The target is a bacterial protein containing a DUF1905 domain, DUF being the label for a domain of unknown function. The chain modelled may be only one domain of it.

Target sequence: MTFTFDARLWRWREGSWFFVTLPHDVSDEIDDATAGMTGGFGAVKVAVRVGATEWSTSIFPSKEEKSFVLPVKKAVRSAEDLHEGSTTTFQLTLV

The site combines greasy and charged surface. W12, W17, F19, F41, F60, V69 and P71 offer hydrophobic area, much of it aromatic. R13, K45 and K63 add positive charge, and the loop from G39 to A43 exposes backbone that can hydrogen-bond. The binder is a 93-residue minibinder.

Starting binder sequence: NKELTKKEKKLKDLSHEIAFETFVAIQEIAEEYPELEDELIKFADKQFNKMDKNLSKKTFKKGLRKINKKLSKYRPEAKKIYKKLIKKVEAIQ

Two of its helices made the contacts. On helix 1, F20 and F23 sat among the target's aromatics, V24, Q27, E28 and E31 lay near W17, and E21 paired with R13. On helix 2, D38 paired with K45, while D45, F48 and N49 met the glycine-rich loop. The structures here are computer models, and binding was judged by scoring those modelled interfaces; nothing was measured. This starting design was the first baseline.

Trial 1 combined the mutations F23V, D38Q and A44K, and the product was predicted to bind much more weakly than the baseline, which stayed in place. On helix 1, F23 had touched F19, F41, S58, I59, F60 and P71; V23 kept only F60. On helix 2, Q38 lost the salt bridge to K45, K44 lost contact with F41, and the binder shifted on the target. Valine is probably too small to replace phenylalanine's broad contact.

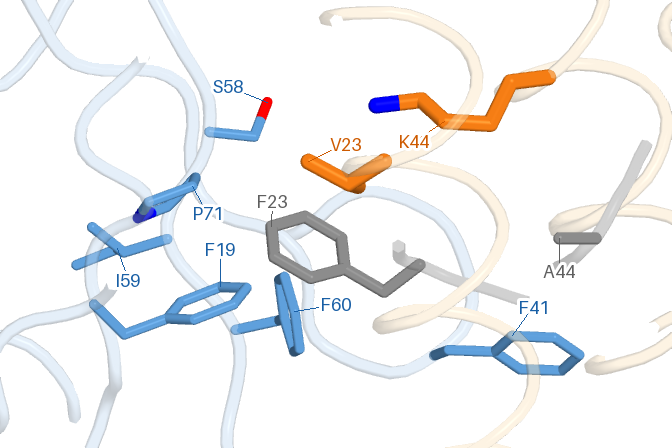
F23V and A44K near target residues F19, F41, S58, I59, F60 and P71, with old side chains gray, new ones orange and the target blue. Each close-up shows one of several predicted models, with close polar atoms joined by dashes; a bond that most other predictions lack is treated as absent in the text.

Trial 2 paired V24W with E31R, both on helix 1. Much weaker binding than the baseline's was predicted, so neither mutation was kept. V24 had nestled against W12, W17 and F19, and E31 against W17. The model gave no trustworthy arrangement for the variant, so its new contacts cannot be read. Tryptophan is far larger than valine, and may not have fitted there.

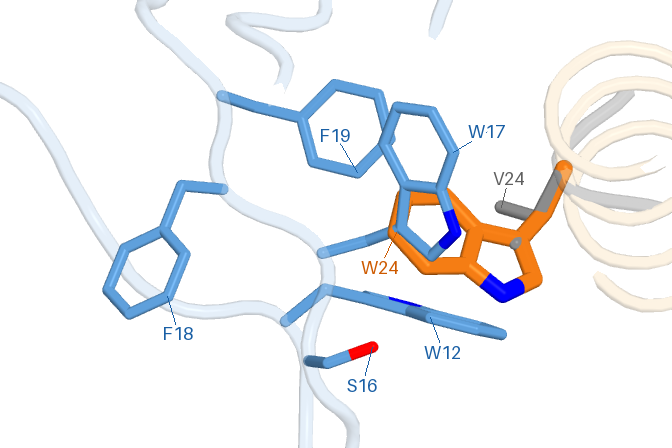
V24W laid onto the baseline's pose, near target residues W12, W17 and F19.

Trial 3 brought in A19G and E28K on helix 1 and E37Q on helix 2. Predicted binding was about equal to the baseline's, and the baseline was retained. G19 had only slight contact with F41 and F60, which A19 had touched more firmly. K28 still lay against W17 but lost E28's hydrogen bond to it, and Q37 lost E37's hydrogen bond to S58. Together, these losses seem to have cost little, perhaps because the larger hydrophobic side chains were unchanged.

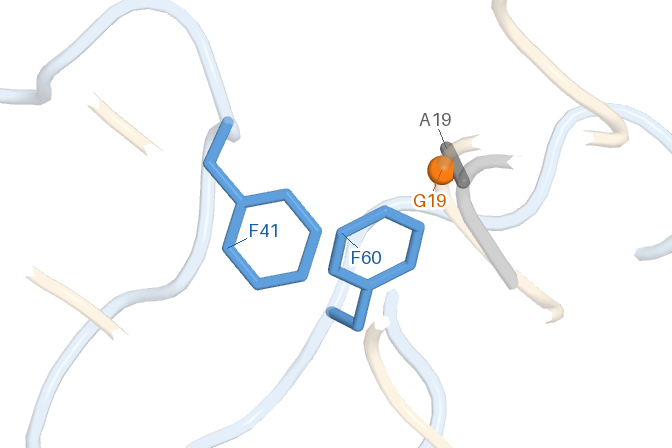
A19G beside target residues F41 and F60.

Trial 4 tested F20M and E31D on helix 1. The pair was predicted to bind much more weakly, leaving the baseline as it was. M20 kept the contacts F20 had made with W12, F19 and V69 but lost F60. D31 no longer lay against W17 and had only faint contact with K73, while unchanged Q27 lost its hydrogen bond to T57. Methionine has no aromatic ring, which may make it a poorer partner for this aromatic cluster.

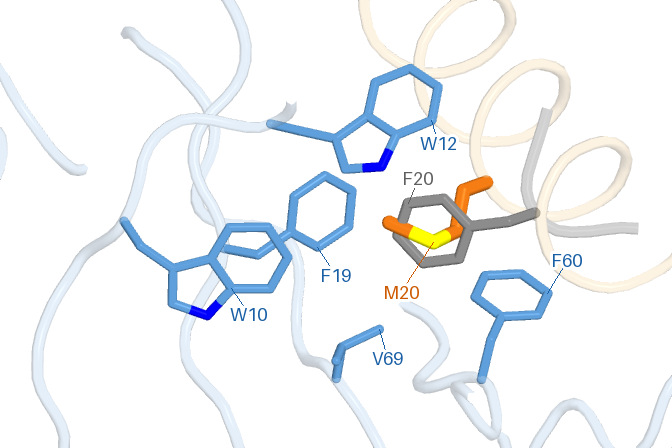
F20M among target residues W12, F19, F60 and V69.

Trial 5 joined H16E and I26D on helix 1 to I41Y on helix 2. Against the baseline, which was not replaced, the prediction was for much weaker binding. E16 touched S62 as well as K63, H16's old partner, and hydrogen-bonded to the backbone of K63. D26 lost I26's contact with F41. Y41 left A43 for K45 and a hydrogen bond to S58. A likely cost was the charge placed at position 26, where a greasy side chain had met an aromatic one.

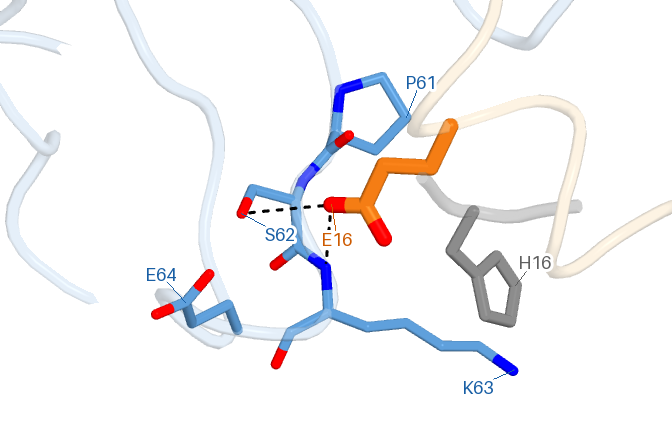
H16E near target residues P61, S62, K63 and E64.

Trial 6 changed two neighbours on helix 1, F20E and E21D. Binding was predicted to be much weaker, and the baseline carried on. F20 had filled a greasy patch formed by W12, F19, F60 and V69, while E21 had touched W12 and formed a salt bridge with R13. No reliable pose emerged for the variant. A negative charge at position 20 would suit that hydrophobic patch badly, which may be part of the reason.

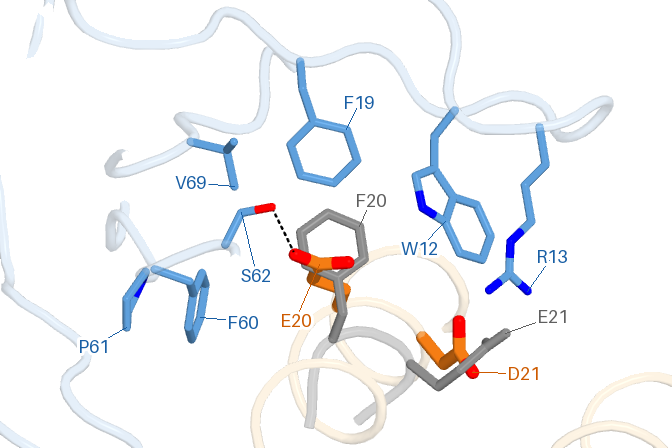
F20E and E21D near target residues W12, R13, F19, F60 and V69.

Trial 7 introduced A19I and E21Y on helix 1. This version, too, was predicted to bind much more weakly than the baseline, so both mutations were dropped. I19 still touched F41 and F60, and Y21 still touched W12, but a hydrogen bond to R13 replaced the salt bridge. T22, F23 and I26 lost F41, while S15, M51 and D52 gained it. Losing the negative charge opposite R13 may have contributed.

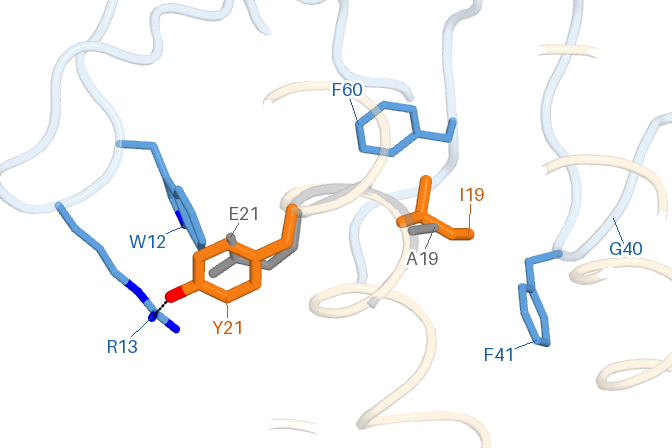
A19I and E21Y in the new pose, with the old binder laid over it, near target residues W12, R13, F41 and F60.

Trial 8 put F20W, E21Q and V24T together on helix 1. The prediction was much weaker binding than the baseline, which held. These positions had supplied the contacts with W12, F19, F60 and V69, the salt bridge to R13, and contact with W17. The variant had no dependable pose to compare. Threonine is more polar than valine, and glutamine has no charge to offer R13, so the set plausibly suited the site less well.

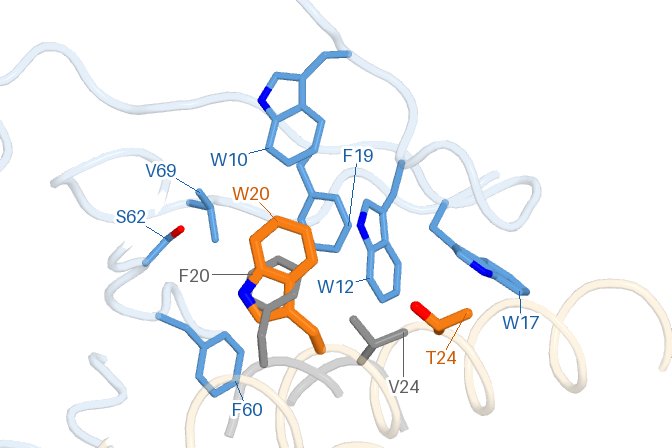
F20W and V24T near target residues W12, W17, F19, F60 and V69.

Trial 9 made E21G and T22L on helix 1 and D45Y on helix 2. Predicted binding fell far below the baseline's, and none of the three was adopted. E21 had paired with R13, T22 had touched F41, and D45 had touched G39 and F41 while hydrogen-bonding to the backbone of F41. The new arrangement could not be modelled with confidence. Glycine has no side chain with which to reach R13, a probable loss.

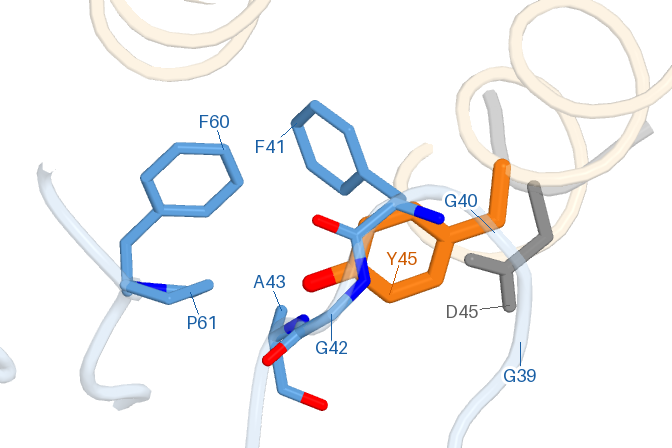
D45Y laid onto the baseline's pose, near target residues G39, G40, F41, G42 and A43.

Trial 10 set A19V on helix 1 alongside A44V on helix 2. Much weaker binding than the baseline's was expected from the model, and the baseline remained. V19 held on to F41 and F60, but V44 lost A44's contact with F41. T22, F23 and I26 also lost F41, while S15 gained it and H16 moved to P61. The added bulk may have disturbed the helix packing against F41, though the contacts do not settle this.

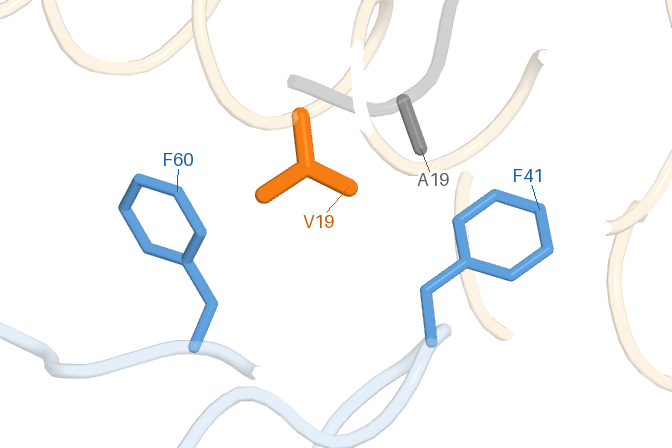
A19V beside target residues F41 and F60.

Trial 11 replaced two polar residues of helix 2, D45I and N49L. The variant was predicted to bind much more weakly, and the baseline stood. D45 had hydrogen-bonded to the backbone of F41, and N49 to that of G40. The model found no convincing pose for the replacements. Isoleucine and leucine side chains cannot form hydrogen bonds, so both links to the loop would be gone, a likely reason for the result.

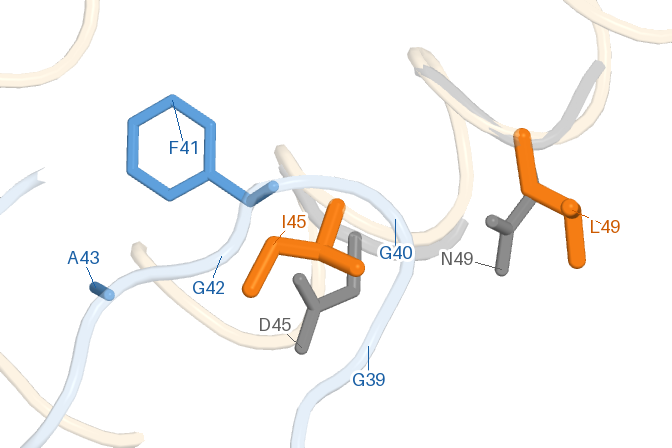
D45I and N49L laid onto the baseline's pose, near target residues G39, G40, F41, G42 and A43.

Trial 12 combined A19M and E28M on helix 1 with F48H on helix 2. It was predicted to bind more weakly than the baseline, which was kept. M19 lost F60 but kept F41, and M28 kept W17 without the hydrogen bond. H48 stayed against F41, added G40 and hydrogen-bonded to the backbone of G40. Elsewhere, E31 gained a hydrogen bond to the backbone of K74, while I26 lost F41. Histidine is more polar than phenylalanine, which may have weakened its fit to F41.

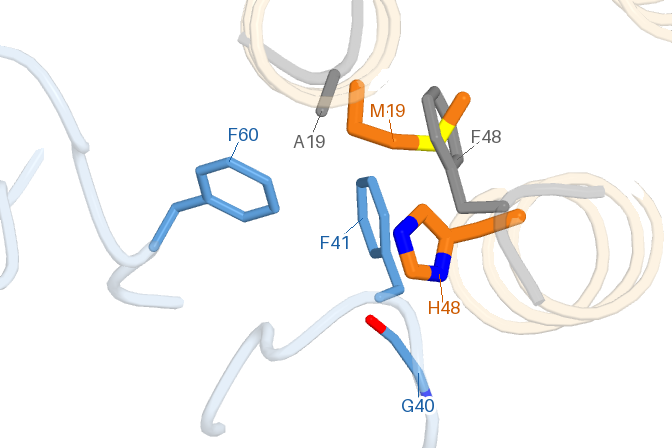
F48H and A19M near target residues G40, F41 and F60.

Trial 13 tried H16E with F20K on helix 1. Binding much weaker than the baseline's was predicted, so the baseline was unchanged. E16 hydrogen-bonded to S62 and to the backbone of K63, but also came near the target's E64, which carries the same charge. K20 kept W12, F19 and F60 but lost V69. A charged lysine probably suits this greasy patch less well than phenylalanine.

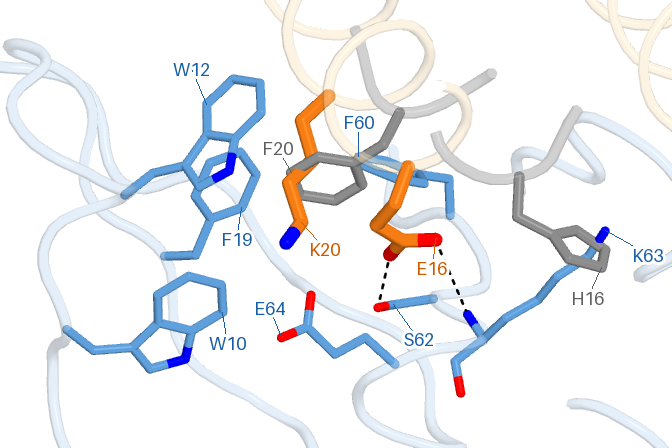
F20K and H16E near target residues W12, F19, F60, S62, K63 and E64.

Trial 14 made A19K on helix 1 and P34E on helix 2. The result was predicted to bind more tightly than the baseline and became the new baseline, carrying both mutations. K19 kept A19's contacts with F41 and F60 and added a hydrogen bond to the backbone of G40. Position 34 touched nothing on the target before or after. I41 also gained F41, and D38 sat closer against K45. Lysine's long, amine-tipped side chain can both pack and hydrogen-bond, a plausible benefit, but the trial does not separate the two mutations.

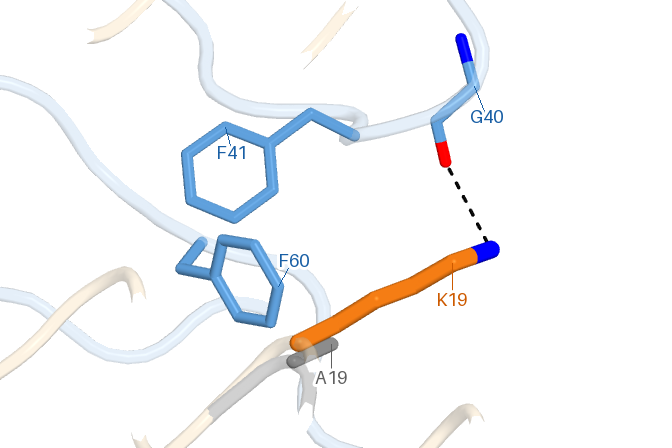
A19K near target residues G40, F41 and F60.

Trial 15 added E21Q and V24L on helix 1 and I41Q on helix 2 to that baseline. The trio was predicted to bind more weakly and was not carried forward. Q21 lost the salt bridge to R13 and most of its contact with W12. L24 kept W12 and W17 and gained F19. Q41 kept F41, lost A43 and hydrogen-bonded to S58. The missing charge opposite R13 may have outweighed these gains.

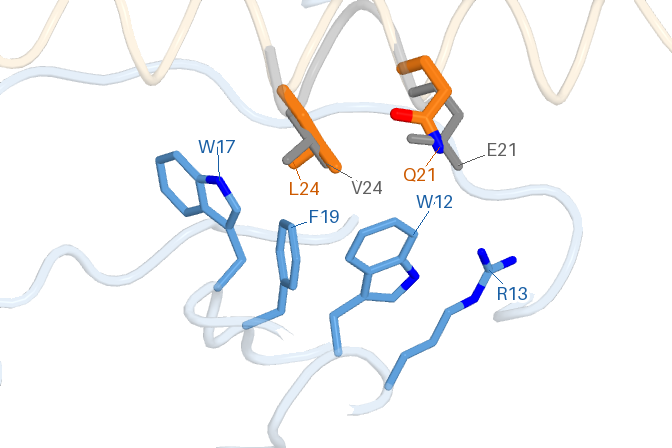
V24L and E21Q near target residues W12, R13, W17 and F19.

Trial 16 brought Q27L and E32D on helix 1 and D52N on helix 2. Tighter binding than the baseline's was predicted, and all three mutations entered the new baseline alongside A19K and P34E. L27 kept W17 and P71 but gave up Q27's hydrogen bond to T57. N52 gained a hydrogen bond to the backbone of G40, where D52 had made only slight contact. Position 32 touched nothing either way, and D13 gained a salt bridge with K63. Leucine is greasier than glutamine and may suit W17 and P71 better, though the credit cannot be divided.

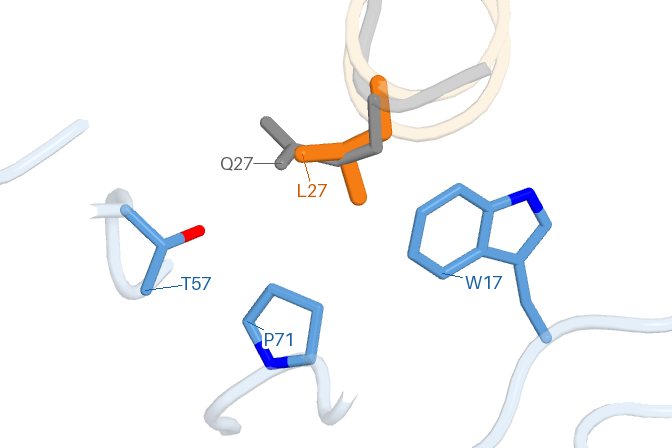
Q27L near target residues W17, T57 and P71.

Trial 17 applied F23I and E28D to helix 1. The variant was predicted to bind much more weakly than the baseline, which therefore stayed. I23 kept F41 and F60 but lost S58 and P71. D28 hydrogen-bonded to W17 but no longer lay against it, and K19 lost its hydrogen bond to the backbone of G40. Isoleucine has no aromatic ring and probably covers less of this surface than phenylalanine.

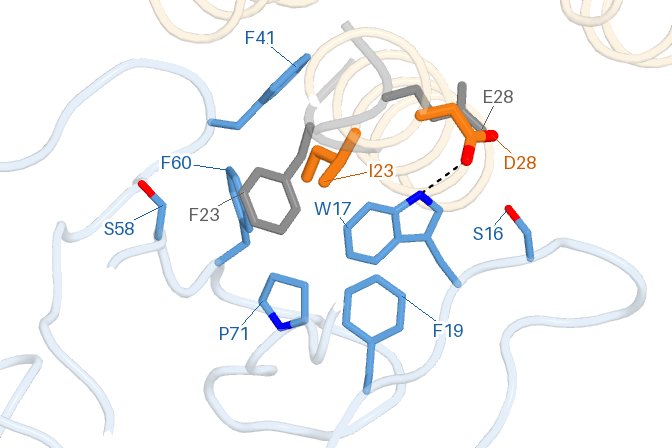
F23I and E28D near target residues W17, F41, S58, F60 and P71.

The last baseline, and the best design overall, was the start plus A19K, P34E, Q27L, E32D and D52N. It was predicted to bind far more tightly than the starting design.

Final binder sequence: NKELTKKEKKLKDLSHEIKFETFVAILEIAEDYEELEDELIKFADKQFNKMNKNLSKKTFKKGLRKINKKLSKYRPEAKKIYKKLIKKVEAIQ

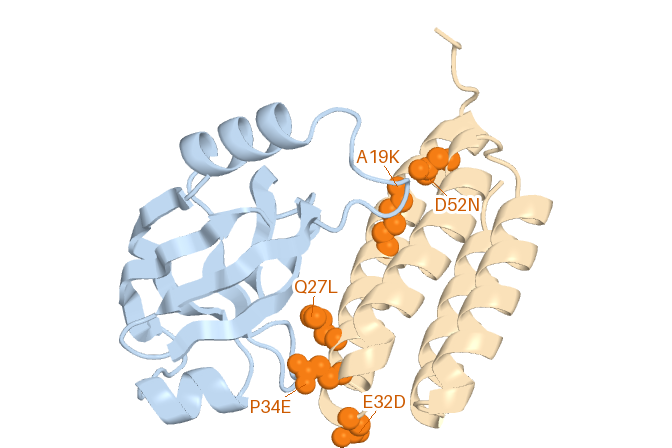
The whole final complex, with the target pale blue, the binder pale orange and the side chains that differ from the start shown as orange spheres.

The predictions favored a binder that keeps a greasy core on helix 1 and rings it with well-placed polar groups. Every trial changed more than one residue, so these lessons are leanings, not proofs. Phenylalanine looked best at 20, against W12, F19, F60 and V69, and at 23, against F41, S58, F60 and P71; no replacement tried at either was favored. Valine at 24 also outlasted larger and more polar substitutes. Leucine at 27 was part of a favored set, and suits W17 and P71.

Around that core, the models favored glutamate at 21 facing R13, aspartate at 38 facing K45, and aspartate at 45 and asparagine at 49 bonding to the loop backbone. Lysine at 19 and asparagine at 52 came with predicted gains and reached the same loop, whereas isoleucine, valine and methionine at 19 appeared only in disfavored sets. The hydrogen bonds from E28 to W17 and E37 to S58 seemed less critical, since they were lost together at little predicted cost. What to avoid, on this evidence, is charge in the greasy patch around position 20, smaller side chains at 23, and loss of the acids that face R13 and K45.